User: What surface does this nanobody cover on its target, the UPF0235 protein FJ288_00640 from unclassified Planctomycetota?

Target: MAEIVRAHAAGAVLAVKVVPGSSRERVVGPLGERLKVAVRKPAEKGAANKAVCVLVAEALGLRHGDVEVLRGRARPEKDLLIRGVSPAEALRRLLTQPAEY

Starting nanobody: QVQLVESGGALVQPGGSLRLSCAASGFTIRGAIMRWYRQAPGKEREWVAGILVAFGLTSYEDSVKGRFTISRDDARNTVYLQMNSLKPEDTAVYYCAKIEGWTSRSSKLYWGQGTQVTVSS

Modelled complex:
Amino acid sequence: MAEIVRAHAAGAVLAVKVVPGSSRERVVGPLGERLKVAVRKPAEKGAANKAVCVLVAEALGLRHGDVEVLRGRARPEKDLLIRGVSPAEALRRLLTQPAEY
Amino acid sequence: QVQLVESGGALVQPGGSLRLSCAASGFTIRGAIMRWYRQAPGKEREWVAGILVAFGLTSYEDSVKGRFTISRDDARNTVYLQMNSLKPEDTAVYYCAKIEGWTSRSSKLYWGQGTQVTVSS
Repeated sequence: MAEIVRAHAAGAVLAVKVVPGSSRERVVGPLGERLKVAVRKPAEKGAANKAVCVLVAEALGLRHGDVEVLRGRARPEKDLLIRGVSPAEALRRLLTQPAEY
Repeated sequence: QVQLVESGGALVQPGGSLRLSCAASGFTIRGAIMRWYRQAPGKEREWVAGILVAFGLTSYEDSVKGRFTISRDDARNTVYLQMNSLKPEDTAVYYCAKIEGWTSRSSKLYWGQGTQVTVSS
């Protein structure tokens, strides 16, 4: 599996790039070697870390506690631990459209 | 403005092959998650395949896995769906979509107009 989604003993690790200053917080798409996640708050703040984990958990259809920052708590480039799913399943969830349009 | 134009749909016999194209304008596909959907008459639109374009990472709905392949041509800003071993149940209008972004509560997609694929004897 490519570096953006890689294996971990507890599940998968997702490489993201957090971009602040958005009025609409969302998972967006590729940016460089990472997945862009738009948030309101500066990336180095604890509130931004929580927002990122919540957004990614929701985008993947997981509980908020299933996603945590593994590395990069004080940087825009963060590695997120995704518990309970394989790298392949995490990728499938990123690429699949849920029922809402 | 984001535009997606699908082409390549046709009438084919079971077991045949087609390649669909999705030409994109108004954005660069390398910065996008691109998807193919299909809608059979009287049914809801369903996801078929997706690609995280910059990385070439793909995923497929189970019934098409091994038969359909999504690919891209960055220079032409175009995504493809190669469909092999076609079956009557693959008959549908096929749509290309670009994701704007999403949360669990909402997804926004840009859609093309679709291209008809008919698999029949």

Reply: It covers a strand, the following loop and the ends of two helices. Binder Arg35 and Trp47 meet the helix around target Leu95, CDR2 lies over target Pro30, and CDR3 reaches target Val27 and Ala59. Numbering runs sequentially along each chain, not by an antibody scheme. All structures and outcomes here are computed predictions, not measurements.

User: What happens with Ala54 to Arg and Ser106 to Phe?

Reply: Computed binding goes up sharply, and both mutations are kept. In CDR2, Ala54 rests on target Pro30, whereas arginine hydrogen-bonds to the target's Gly32 backbone and forms a salt bridge with its Glu33. Phe106 in CDR3 only grazes the target. The charge pair is the likelier cause, though neither mutation is tested alone.

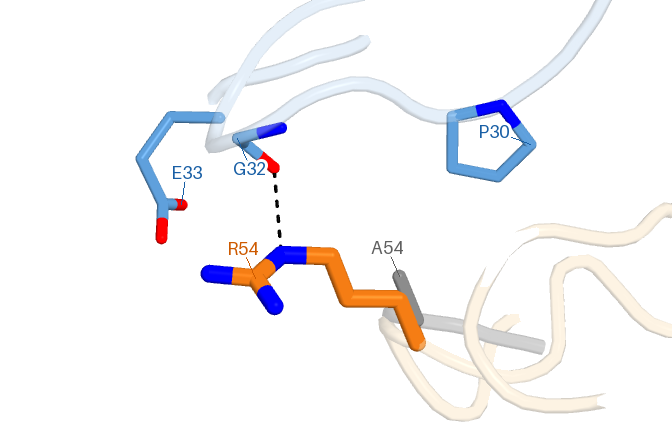
Ala54 to Arg, with the old side chain gray, the new one orange, and target Pro30, Gly32 and Glu33 blue. These views use one predicted model apiece and draw its polar contacts as dashes; a bond that most other predictions lack is treated as absent in the text.

User: And Ile33 to Val with Arg105 to Lys?

Reply: This mutant ranks far worse than the best design so far. The shorter valine in CDR1 loses contact with target Gly29, while CDR3 position 105 trades a hydrogen bond to target Tyr101 for packing. Binder Arg35 also loses some helix contacts.

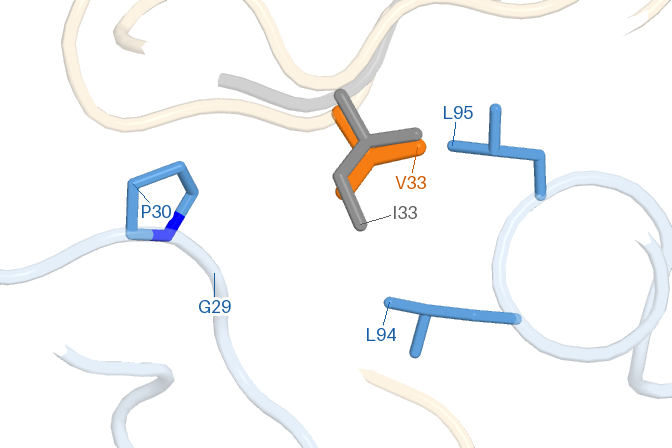
Ile33 to Val, near target Gly29, Pro30 and Leu95.

User: How about Ala32 to Gly and Ser104 to Gly?

Reply: The pair underperforms in silico. Position 32 in CDR1 hardly reaches the target either way, but CDR3 loses Ser104's packing against target Glu58. Two glycines may also loosen the loops.

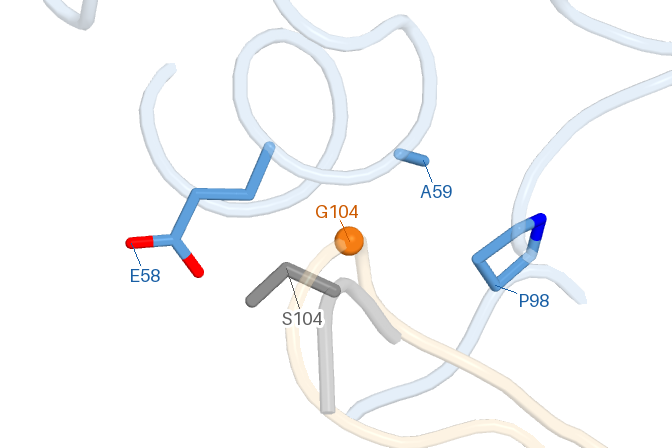
Ser104 to Gly, beside target Glu58, Ala59 and Pro98.

User: What of Ser59 to Gln, Ile99 to Met and Arg105 to Trp?

Reply: Computed binding goes down steeply. Ser59 in CDR2 sits against target Arg92 and Leu95, and the other two positions are in CDR3. The mutant cannot be placed reliably, so its contacts offer no explanation.

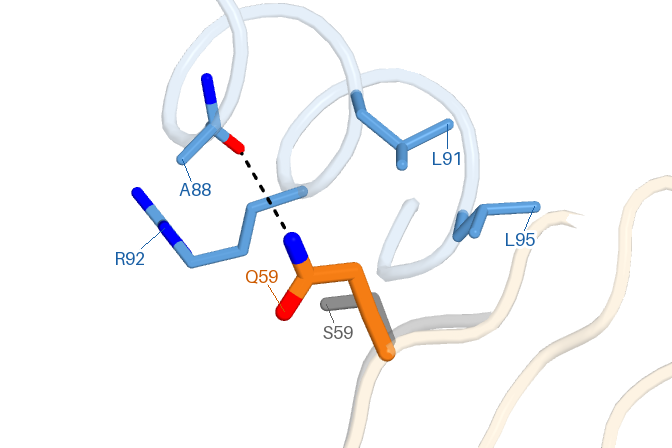
Ser59 to Gln, with target Leu91, Arg92 and Leu95.

User: Ser59 to Val with Gly101 to Glu?

Reply: These are predicted to destabilize the complex greatly. Val59 adds contact with target Leu91, and Glu101 in CDR3 pairs with target Arg24. However, binder Arg54 loses its salt bridge and binder Trp47 stops packing against target Leu95, which may outweigh the gains.

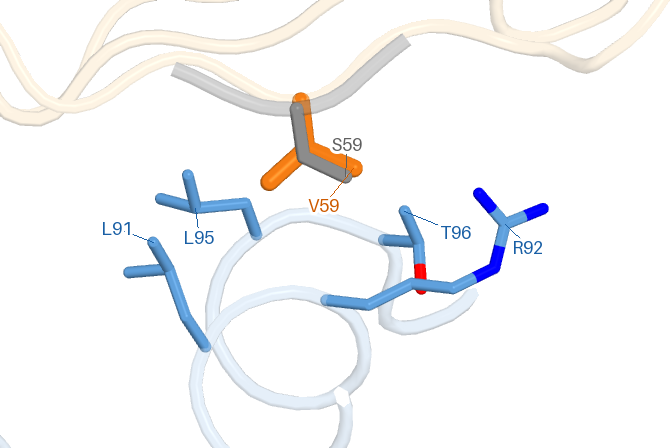
Ser59 to Val, with target Leu91, Arg92 and Leu95.

User: What do Ile51 to Leu and Arg54 to Ser do?

Reply: They rank far worse. Position 51 in CDR2 stays marginal to the interface. Ser54 touches target Pro30 but lacks arginine's bonds to target Gly32 and Glu33, consistent with a need for length and positive charge.

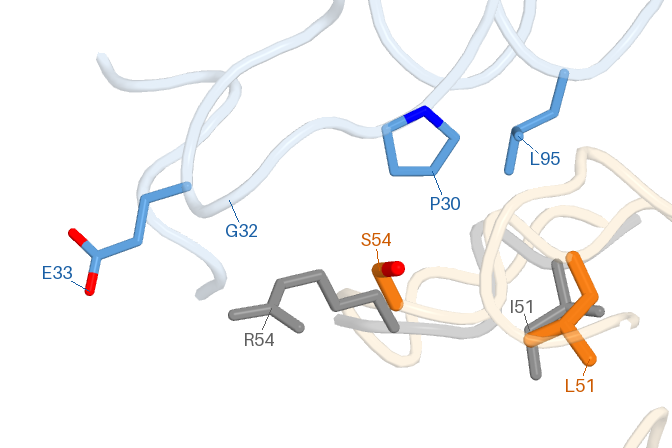
Arg54 to Ser and Ile51 to Leu, with target Pro30, Gly32, Glu33 and Leu95.

User: And Glu100 to Ile with Ser104 to Leu?

Reply: This CDR3 mutant underperforms badly in silico. Leu104 contacts target Glu58 as serine does, and position 100 makes little contact either way. Binder Lys108 now approaches target Arg24, so repulsion may contribute, along with packing lost elsewhere.

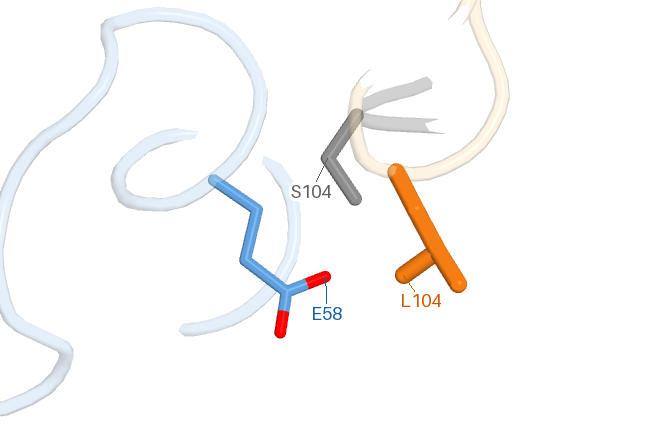
Ser104 to Leu, beside target Glu58.

User: Thr58 to Tyr and Thr103 to Lys?

Reply: Computed binding goes down a long way. Position 58 in CDR2 remains peripheral. In CDR3, lysine gives up threonine's packing against target Arg26 and Leu55, and binder Trp102 loses its backbone bond to target Val27. A positive charge may be unwelcome beside that arginine.

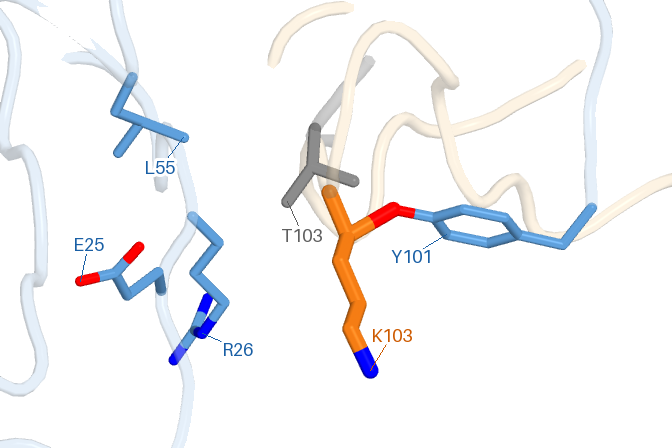
Thr103 to Lys, with target Arg26, Leu55 and Tyr101.

User: What about Gly101 to Ile, Trp102 to Leu and Thr103 to Ser?

Reply: This mutant outperforms the best design so far in silico, and all three mutations carry forward. Ile101 takes over tryptophan's backbone bond to target Val27 and its packing against target Ala59. Leu102 lies against target Arg24 and Arg26, while Ser103 makes little contact. The loop seems to shift its grip by one residue, so the credit belongs to the set.

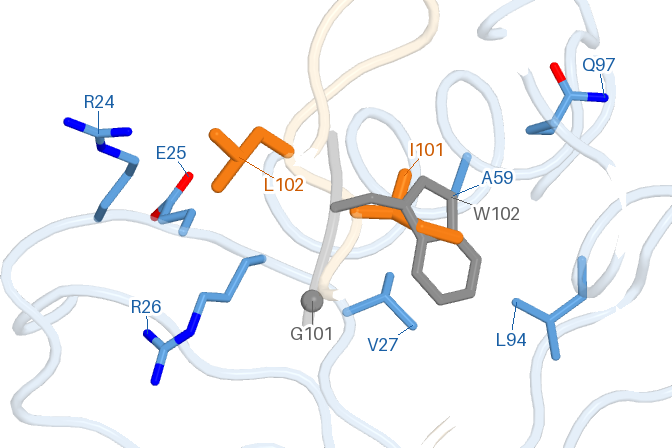
Trp102 to Leu and Gly101 to Ile, with target Arg24, Arg26, Val27 and Ala59.

User: How do Arg35 to Ser and Gly50 to Ile fare?

Reply: They rank far worse, with no dependable binding geometry. Arg35 in CDR1 hydrogen-bonds to the backbone of target Leu94, Leu95 and Gln97, which serine is probably too short to match. Isoleucine in CDR2 might also crowd target Leu95.

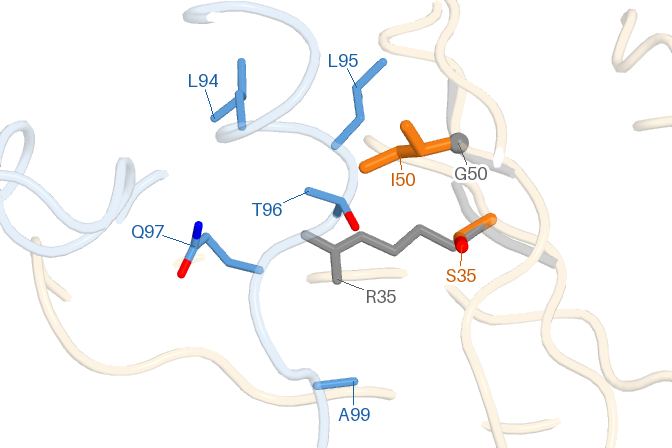
Arg35 to Ser and Gly50 to Ile, overlaid on the earlier design's pose, near target Leu94, Leu95 and Gln97.

User: Arg54 to Asn with Ser103 to Tyr?

Reply: Strong destabilization of the complex is predicted. Asn54 keeps the bond to target Gly32 but loses the salt bridge to target Glu33. Tyr103, like serine, only brushes target Glu58, so the missing charge is the more evident suspect.

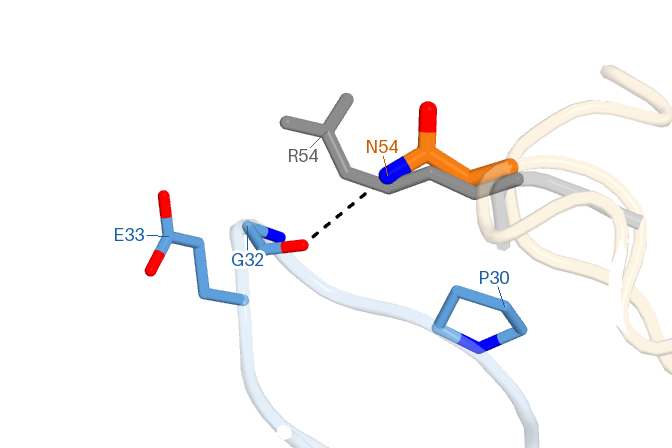
Arg54 to Asn, with target Pro30, Gly32 and Glu33.

User: And Gly31 to Asn with Ser104 to Gly?

Reply: Computed binding goes up, and both are kept. Position 31 in CDR1 stays at the fringe. Gly104 replaces packing against target Glu58 with a hydrogen bond from its own backbone, and binder Ser103 gains bonds to target Arg24 and Glu25. Glycine may suit the remodelled loop better than the earlier one, although its partner mutation also differs.

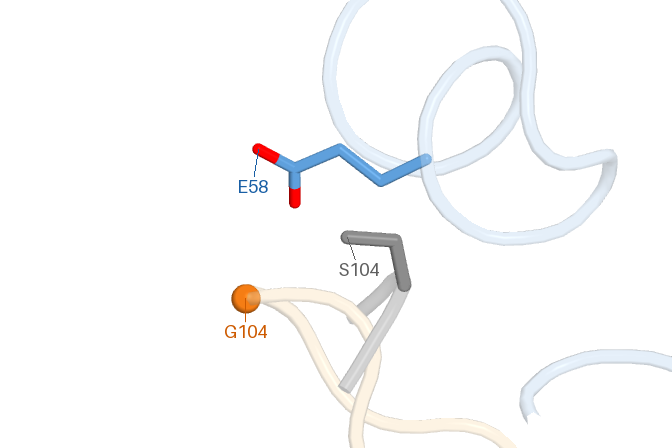
Ser104 to Gly beside target Glu58, with the old binder overlaid on the new pose.

User: What follows from Leu102 to Asp and Ser103 to Tyr?

Reply: The mutant underperforms heavily in silico. Asp102 forms a salt bridge with target Arg24, and Tyr103 lies against target Val54, Leu55 and Glu58. These apparently fail to make up for serine's hydrogen bonds and binder Arg105's lost contacts with target Glu58 and Leu62.

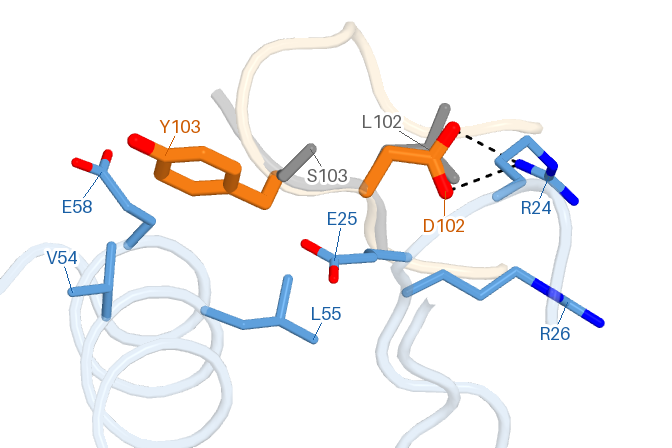
Ser103 to Tyr and Leu102 to Asp, with target Arg24, Glu25, Leu55 and Glu58.

User: Leu52 to Tyr, Ser59 to Phe and Phe106 to Trp?

Reply: Together they rank far worse. Leu52 in CDR2 nestles among target Pro30, Leu91, Leu94 and Leu95, and Ser59 also touches that last leucine. Aromatic rings may be too bulky there, but the mutant's placement is too uncertain to tell.

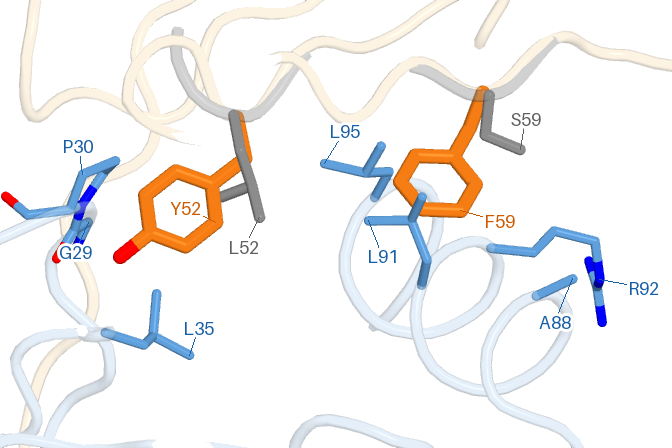
Leu52 to Tyr and Ser59 to Phe, overlaid on the earlier design's pose, near target Pro30, Leu91 and Leu95.

User: How about Asn31 to Asp and Arg54 to Lys?

Reply: Computed binding is essentially unchanged, and neither is adopted. Position 31 remains peripheral, while lysine preserves the bonds to target Gly32 and Glu33. Either long, positive side chain appears to serve.

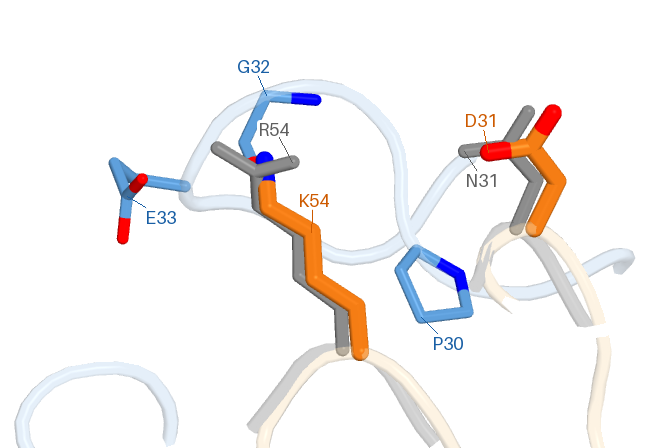
Arg54 to Lys and Asn31 to Asp, with target Pro30, Gly32 and Glu33.

User: And Ile33 to Phe with Arg35 to Tyr?

Reply: They are predicted to destabilize the complex severely. Phe33 touches more of the target than isoleucine does, but Tyr35 retains only the bond to target Leu94 from arginine's backbone network. Binder Glu100 also loses its salt bridge to target Arg26. Extra packing seems a poor exchange for these polar contacts.

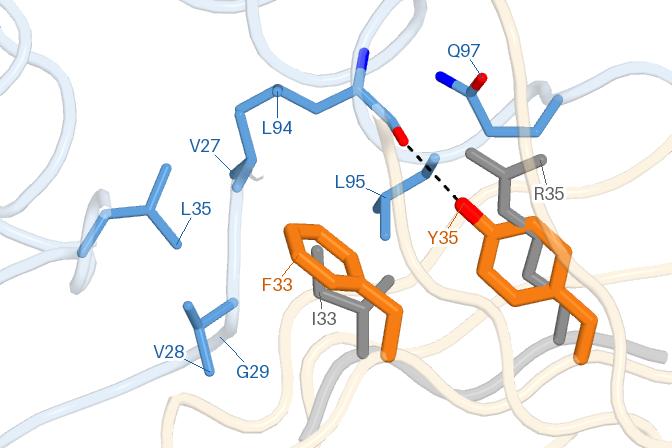
Arg35 to Tyr and Ile33 to Phe, with target Gly29, Leu94, Leu95 and Gln97.

User: Which design is best overall, and what does this target want?

Reply: The best carries Gly31 to Asn, Ala54 to Arg, Gly101 to Ile, Trp102 to Leu, Thr103 to Ser, Ser104 to Gly and Ser106 to Phe. It ranks far better than the start, with a confidently predicted interface.

Its sequence: QVQLVESGGALVQPGGSLRLSCAASGFTIRNAIMRWYRQAPGKEREWVAGILVRFGLTSYEDSVKGRFTISRDDARNTVYLQMNSLKPEDTAVYYCAKIEILSGRFSKLYWGQGTQVTVSS

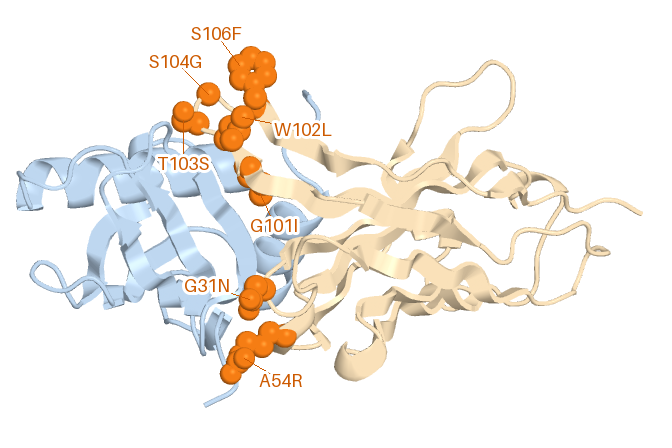
The final complex, with the target pale blue, the binder pale orange and side chains that differ from the start as orange spheres.

At the helix end around target Leu95, the predictions favor binder Arg35 donating hydrogen bonds to the backbone, alongside Trp47, an aliphatic Leu52 and a small Ser59. Binder Ile33 covers target Gly29, and arginine or lysine at binder position 54 pairs with target Glu33.

In CDR3, they favor Glu100 opposite target Arg26, a hydrophobic Ile101 and Leu102 along the target's strand, and small residues at 103 and 104 that hydrogen-bond to target Arg24, Glu25 and Glu58.

They disfavor replacing binder Arg35, removing the charge at 54, and adding bulk at 52, 59 or 103. Because the mutations come in groups, these preferences are inferences, but new contacts repeatedly fail to compensate for losing established hydrogen bonds and salt bridges.